# Shaping a nanobody against a Ner DNA-binding domain

The target is a protein from Rhodospirillales that contains a Ner winged helix-turn-helix DNA-binding domain.

Target sequence: MDEASSPRQEDETTADWHPADVLAALKKRGLTLAGLSTSNGYHSTAAGKALKRQWPALERLIAEAIGRKPAEIWPSRYRAMPNASQPEYSDDRSA

Starting nanobody: EVQLVESGGGLVQAGGSLRLSCVASGIDISLNFMAWYRQPPGNERDWVATIYKNFLNYADSVKGRFTVSRDNAKNTLYLQMNSLEPEDTATYYCWDIRNRIWGQGTLVTVSS

Predicted starting complex, target first:
């Protein structure tokens, strides 16, 4: 039984990761933003810029390096609708 | 099915060397973020080294002594450990970040 989202969602379930948490996750895996960037043909600052503003290619790269999907790390950038674009990409729900 | 099998551990005197191997099946290690971790007896698992494409990084405690490499044809990840110290004693694991798979580990014991 899958209850549709309640009228109010906790910010924690829809909040972007703090940049420090992204860095910590990378550090725990022995990765750096610069190394990730240059290994993929970008300037060393590219992944760092993706922490500050939308850059889908770098977001995918960072997320893969952490073992997550970009929408899990930056819900605000990928929430066209809740659970929408997925079975339910969700700014509130559904795909 | 994804499987990682570590080998090459054993008992070695301080100052000695070992080469660990991690044979992977079900994944292509050349496309994945691969890492070595170690778990000292009674302690948490600690990161040792990461390889991704041409990116290599090492924990400060092993830098200069350990080298990670891979043989893509054999789908095998290696950890060359030189100048071993008693504090390097641990079970060593290879890790595939994307699939979140650990192997059984291989025990390295470094005696004084």
């Amino acid at each position: 039984m899958d209850e549709a989202s309640s009228p109010r969602q906790e910010d924690e379930t829809t909040a972007d990761w703090h940049p420090a948490d992204v860095l910590a996750a990378l550090k725990k895996r022995g990765l750096t933003l610069a190394g990730l960037s240059t290994s993929n043909g970008y300037h060393s600052t590219a992944a760092g810029k993706a922490l500050k503003r939308q850059w889908p290619a770098l977001e995918r790269l960072i997320a893969e390096a952490i073992g997550r999907k970009p929408a899990e790390i930056w819900p605000s950038r990928y929430r066209a609708m809740p659970n929408a674009s997925q079975p339910e990409y969700s700014d509130d729900r559904s795909a | 099915e994804v499987q990682l099998v570590e080998s090459g551990g054993g008992l070695v005197q301080a100052g000695g060397s070992l080469r660990l191997s991690c044979v992977a099946s079900g994944i292509d290690i050349s496309l994945n973020f691969m890492a070595w971790y170690r778990q000292p007896p009674g302690n948490e698992r600690d990161w040792v080294a990461t390889i991704y494409k041409n990116f290599l990084n090492y924990a400060d405690s092993v830098k200069g002594r350990f080298t990670v490499s891979r043989d893509n044809a054999k789908n095998t990840l290696y950890l060359q450990m030189n100048s071993l110290e008693p504090e390097d004693t641990a079970t060593y694991y290879c890790w595939d970040i994307r699939n979140r798979i650990w192997g059984q580990g291989t025990l390295v014991t470094v005696s004084s």

Numbering runs sequentially along each chain, without an antibody scheme. The site on the target combines helical residues K28, R29, G35, L36, S39, N40 and E64 to I66 with loop residues G30, L31, T32 and G67.

All structures and binding changes here are computed, not measured in the lab. Each design edits the best binder so far, the incumbent, and is compared with it.

## CDR2 and CDR3 at the rim

The first design is N54->D/R100->E. Binder N54 hydrogen-bonds to target S39, while binder R100 bonds to the backbone of target G67, close to the target's positively charged R68. The predicted result is an improvement, and both edits carry forward.

D54 keeps the bond and also rests against target S39, while E100 has no lasting contact. Relief of charge repulsion may help, but the two edits cannot be judged separately.

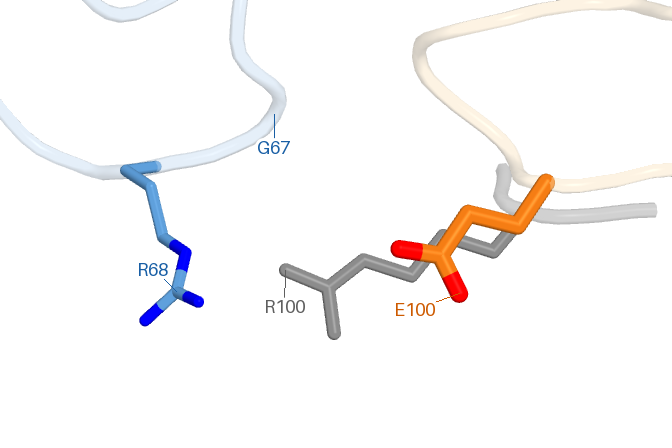
R100->E beside target G67 and R68, with the old side chain gray, the new one orange and target residues blue. In every panel, a dashed line is a polar contact in that particular model; some don't hold up in repeat predictions, and the text doesn't count them.

## CDR1 away from the contact surface

I29->A shortens a binder residue that has no steady contact with the target. Relative to the incumbent, predicted binding improves, so the edit is kept.

A29 makes no steady contact either, but packing shifts elsewhere. Binder Y52 gains target L31, binder T50 trades L31 for target R29, and binder F33 leaves target L36 and E64. The effect is presumably indirect, perhaps through loop shape.

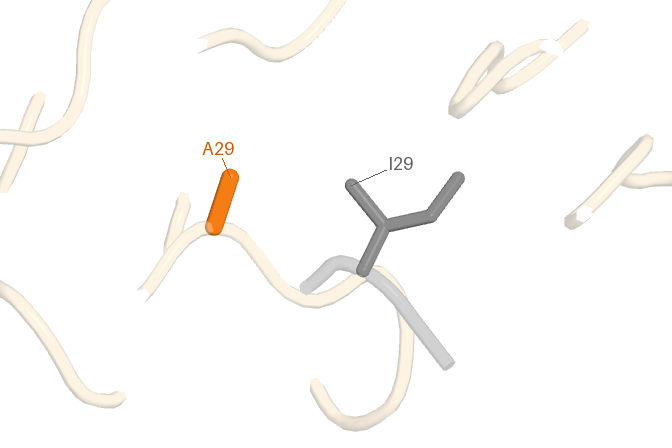
I29->A, with the old binder laid onto the new pose and no target residue near enough to draw.

## The aromatic rings of CDR2

Y52->F/F55->P changes two binder rings. Y52 lies against target L31, L36 and S39 and hydrogen-bonds to N40, while F55 covers target L31, T32 and G35. With this pair, predicted affinity falls sharply.

The binder can no longer be placed reliably. Losing a hydroxyl, losing a ring and constraining the backbone with proline could all contribute.

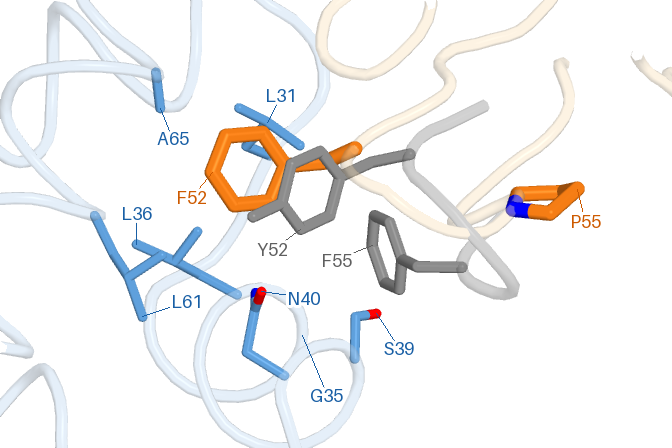
Y52->F/F55->P among target residues including L31, G35, L36 and N40.

F55->R/N57->F replaces the same F55 ring along with binder N57, which hydrogen-bonds to the backbone of target G30. This variant is expected to bind far worse.

Its pose is uncertain. Glycines leave the target's backbone exposed, which plausibly suits a flat ring at binder position 55 and a small polar partner at 57.

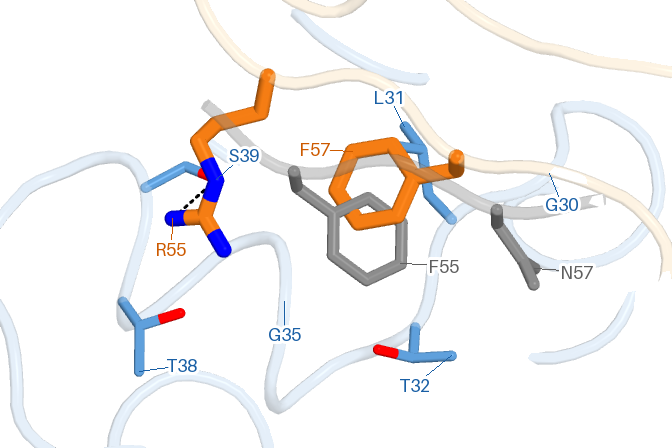
F55->R/N57->F near target G30, L31, T32 and G35.

## CDR3 at target R29, CDR2 at target N40

I97->S puts a small polar residue where the binder's isoleucine leans on target R29. Computed affinity drops far below the incumbent's.

S97 only grazes target E64, A65 and G67. Serine is probably too short to reach the arginine, whose long side chain offers both a greasy stem and a polar tip.

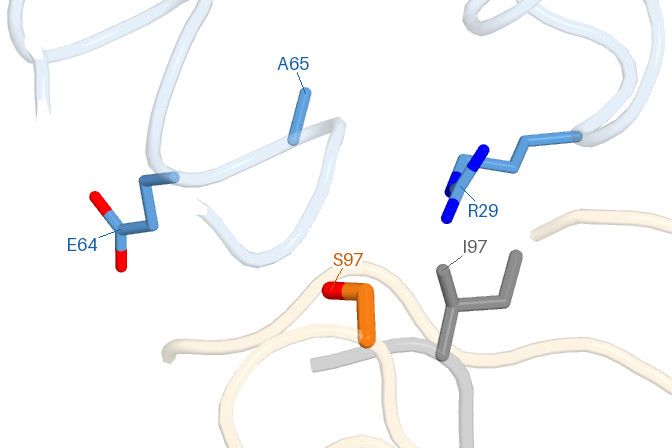
I97->S with target R29, E64 and A65.

Y52->F, now alone, removes the binder hydroxyl that bonds to target N40 and keeps the ring that meets target L31, L36 and S39. The prediction is a setback.

F52 still touches target L31 and L36, but exchanges S39 and N40 for L61 and A65. Binder F33 also leaves target L31 and A65 for E64, which gains a salt bridge to binder K53. The hydroxyl seems to hold the ring, and so its neighbours, in register.

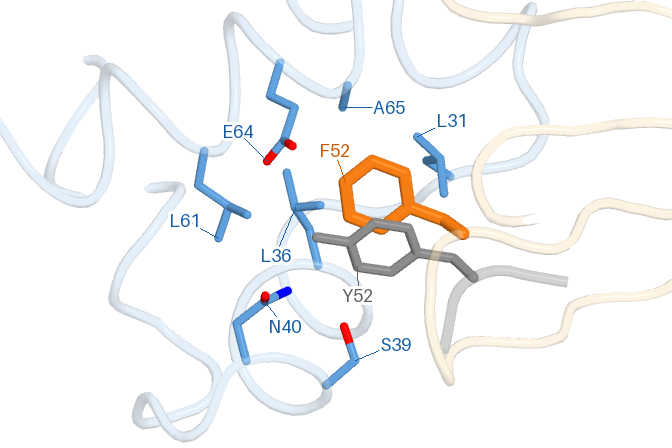
Y52->F among target L31, L36, S39, N40, L61 and A65.

K53->Y/I97->L alters both regions. Binder K53 rests on target S39 and hydrogen-bonds to N40, and binder I97 meets target R29. Against the incumbent, modelled binding deteriorates severely.

No dependable pose emerges. Tyrosine may be unable to reproduce lysine's bond, or leucine's different branching may fit poorly.

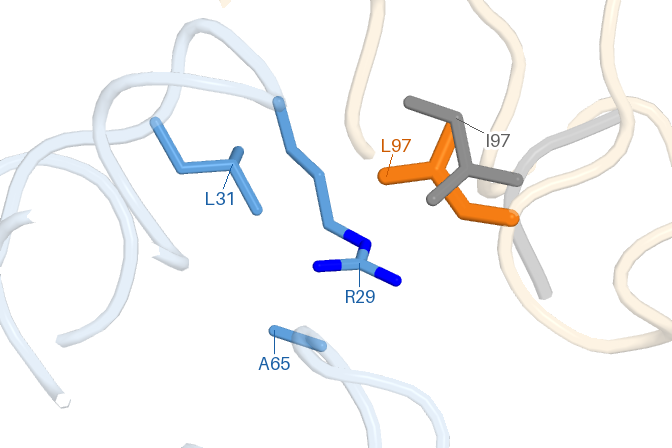
I97->L beside target R29, L31 and A65.

K53->T/R98->D replaces that lysine at target S39 and N40, together with binder R98, which forms a salt bridge with target E64. With these edits, expected affinity falls steeply.

The binder's position is unresolved. Threonine has less reach than lysine, and aspartate would bring a negative charge toward target E64, so either could be costly.

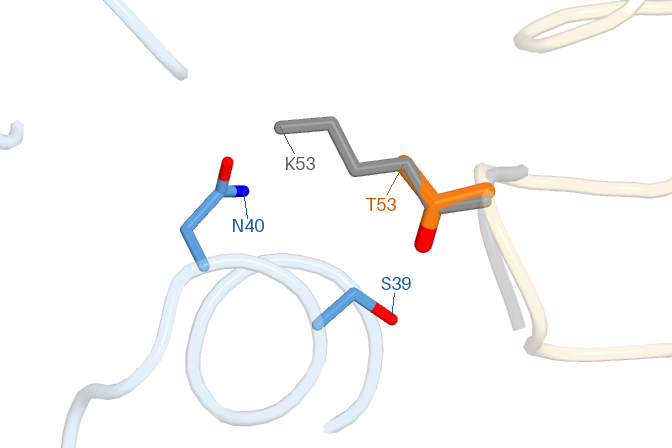
K53->T near target S39 and N40, with the variant laid onto the earlier design's pose.

## The rings around target L31

F33->Y/E100->S adds a hydroxyl to the binder ring that sits on target L31 and A65, and replaces binder E100, which has no steady partner. The variant is predicted to bind worse.

Neither new residue holds a contact, and binder I97 shifts from target R29 to A65. A hydroxyl may be unwelcome on this nonpolar patch, although the charge lost at position 100 could also matter.

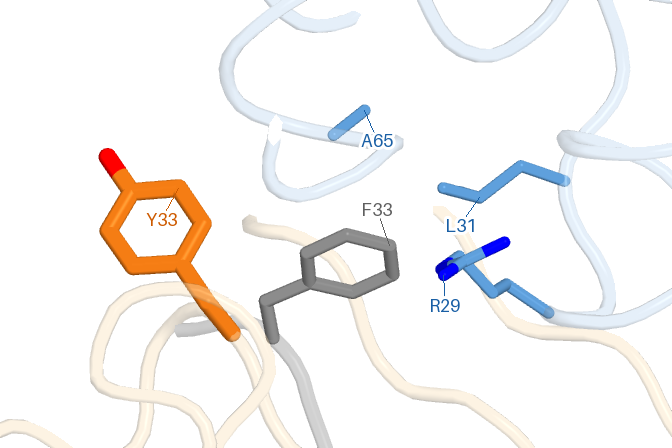
F33->Y with target R29, L31 and A65.

K53->Q/F55->Q puts glutamine at two binder positions, the first touching target S39 and N40, the second target L31, T32 and G35. Predicted affinity is greatly decreased relative to the incumbent.

There is no trustworthy pose to inspect. A flexible amide is probably a poor substitute for a broad ring, but the lysine's loss may share the blame.

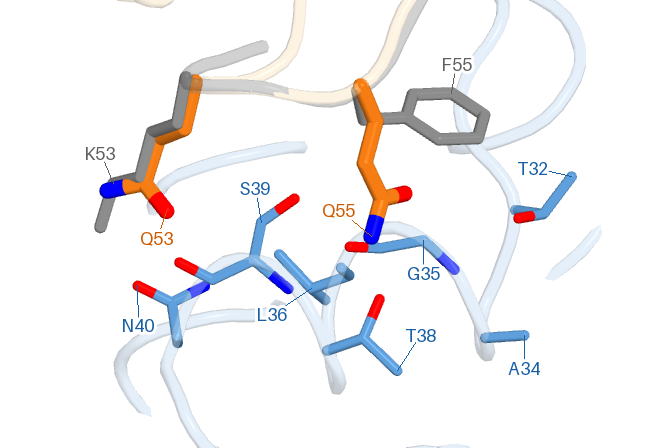
K53->Q/F55->Q near target T32, G35, S39 and N40, with the variant laid onto the earlier design's pose.

Y52->F/I97->Q removes the binder hydroxyl bonded to target N40 and swaps the isoleucine against target R29 for glutamine. In the prediction, this is a major setback.

The binder finds no convincing placement. Y52->F is already unfavourable alone, so this pair says little about glutamine in other settings.

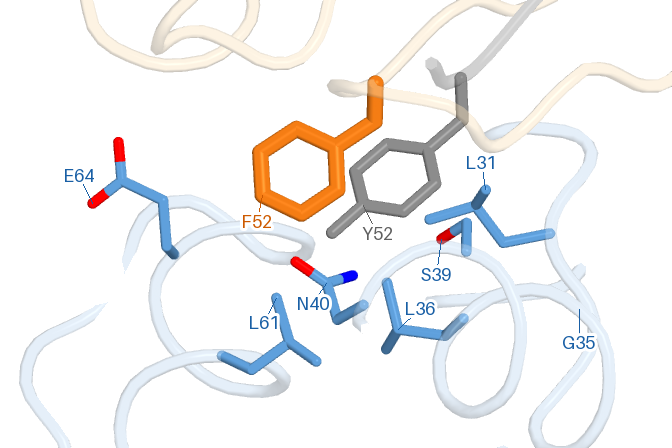
Y52->F with target residues including L31, L36, S39 and N40.

F33->T/I97->V shrinks two binder residues, one on target L31 and A65, the other on target R29. Compared with the incumbent, computed binding deteriorates greatly.

T33 keeps target L31 but loses A65, while V97 still reaches target R29. The smaller side chains may leave this part of the interface underfilled.

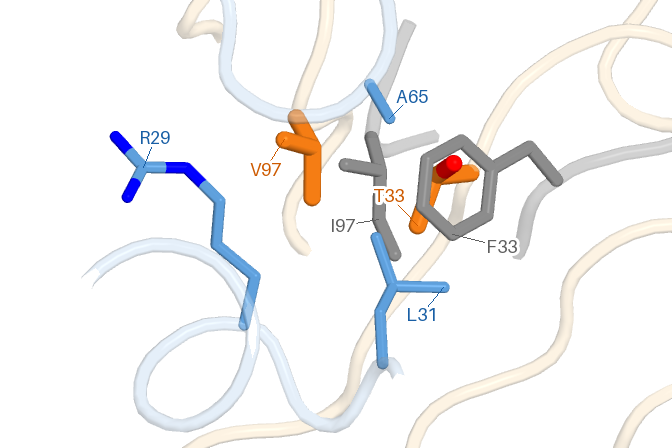
F33->T/I97->V beside target R29, L31 and A65.

F33->W instead enlarges the binder ring on target L31 and A65. With tryptophan, modelled affinity falls a long way.

W33 loses both partners and lies against target E64. The double ring is probably too bulky for the space phenylalanine occupies.

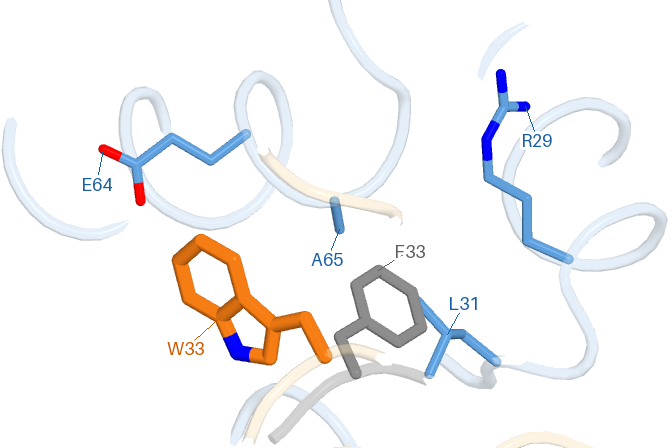
F33->W with target R29, L31, E64 and A65.

## CDR3 between target R29 and E64

I97->V/R98->N trims the binder's contact with target R29 and replaces the arginine paired with target E64. This variant is expected to bind about equally well, and the incumbent stays.

V97 preserves the packing, while N98 only brushes target E64. The salt bridge therefore looks dispensable. Valine's apparent tolerance here also points toward threonine as the trouble in F33->T/I97->V.

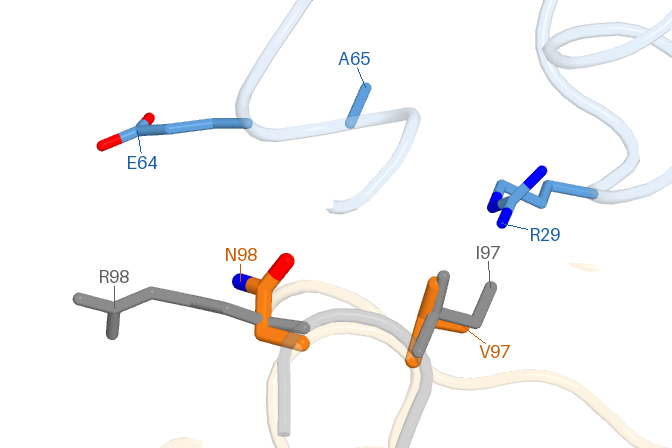
I97->V/R98->N near target R29, E64 and A65.

N32->P/I97->Q changes a binder CDR1 residue with no steady contact, plus the isoleucine resting on target R29. Predicted affinity is greatly increased over the incumbent, and both edits carry forward.

Q97 hydrogen-bonds to target R29 and packs against A65, and binder W47 takes over from binder T50 in packing on that arginine. P32 has no steady contact but may stiffen its loop. Glutamine plausibly offers the reach that serine lacks, yet it fares badly alongside Y52->F, so the credit belongs to the pair.

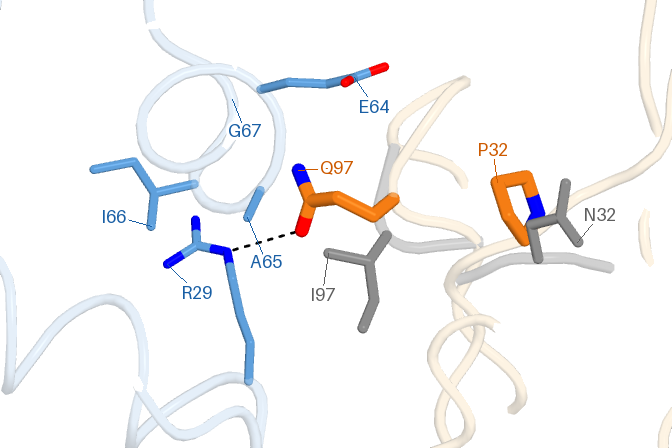
N32->P/I97->Q with target R29 and E64 to G67.

## The polar contacts of CDR2

T50->A/D54->R changes two hydrogen-bonding binder residues. T50 bonds to the backbone of target R29 and touches G30, while D54 bonds to target S39. The computed outcome is a large setback, and the incumbent stands.

No reliable pose remains. Alanine cannot make threonine's side-chain bond, and arginine reverses a charge while adding bulk, so either may be responsible.

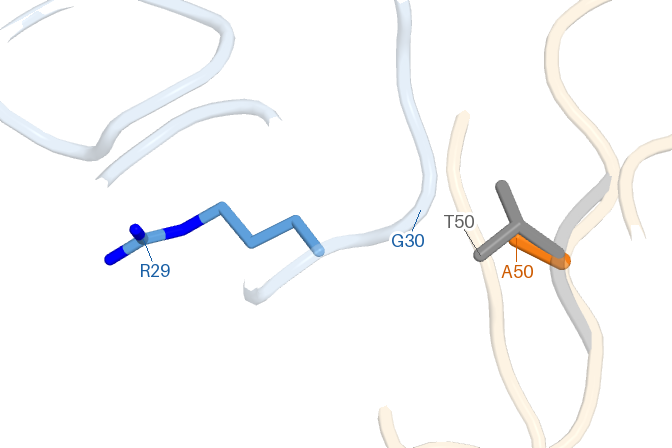
T50->A beside target R29 and G30, with the variant laid onto the earlier design's pose.

## The whole interface

The best design carries I29->A/N32->P/N54->D/I97->Q/R100->E. It has a confidently modelled interface and is predicted to bind far better than the start.

Final nanobody: EVQLVESGGGLVQAGGSLRLSCVASGIDASLPFMAWYRQPPGNERDWVATIYKDFLNYADSVKGRFTVSRDNAKNTLYLQMNSLEPEDTATYYCWDQRNEIWGQGTLVTVSS

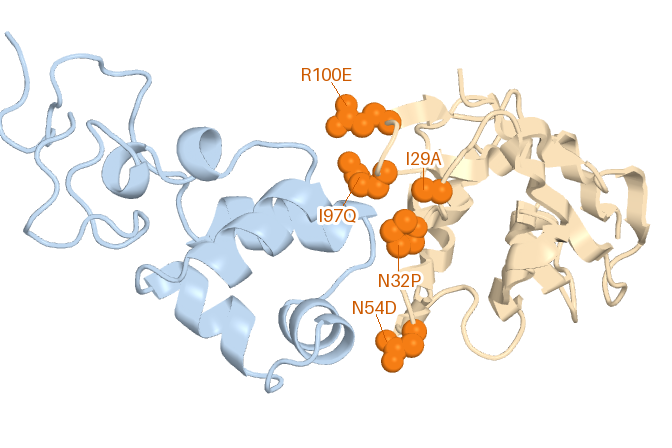
The final complex, with the target pale blue, the binder pale orange and side chains that differ from the start as orange spheres.

The predictions favor three binder rings around target L31: phenylalanine at 33, tyrosine at 52 with its hydroxyl on target N40, and phenylalanine at 55. Single edits support the first two, while the evidence for F55 comes only from pairs. Position 97 appears to need enough reach to engage target R29, and does best as glutamine together with proline at 32. Away from the contact surface, alanine is favored over isoleucine at binder position 29.

Around this core, the favored design keeps its hydrogen bonds. Binder Y37, T50 and N57 meet the backbone of target K28, R29 and G30, respectively, and binder K53 and D54 meet target N40 and S39. Binder W47 covers target R29 and G30, though it and Y37 are untested. A salt bridge to target E64 seems optional.

The predictions argue against resizing the binder's ring at 33, removing the hydroxyl at 52 or shortening 97 to serine. More tentatively, they discourage a positive charge near target R68 and edits that strip CDR2 of its hydrogen bonds.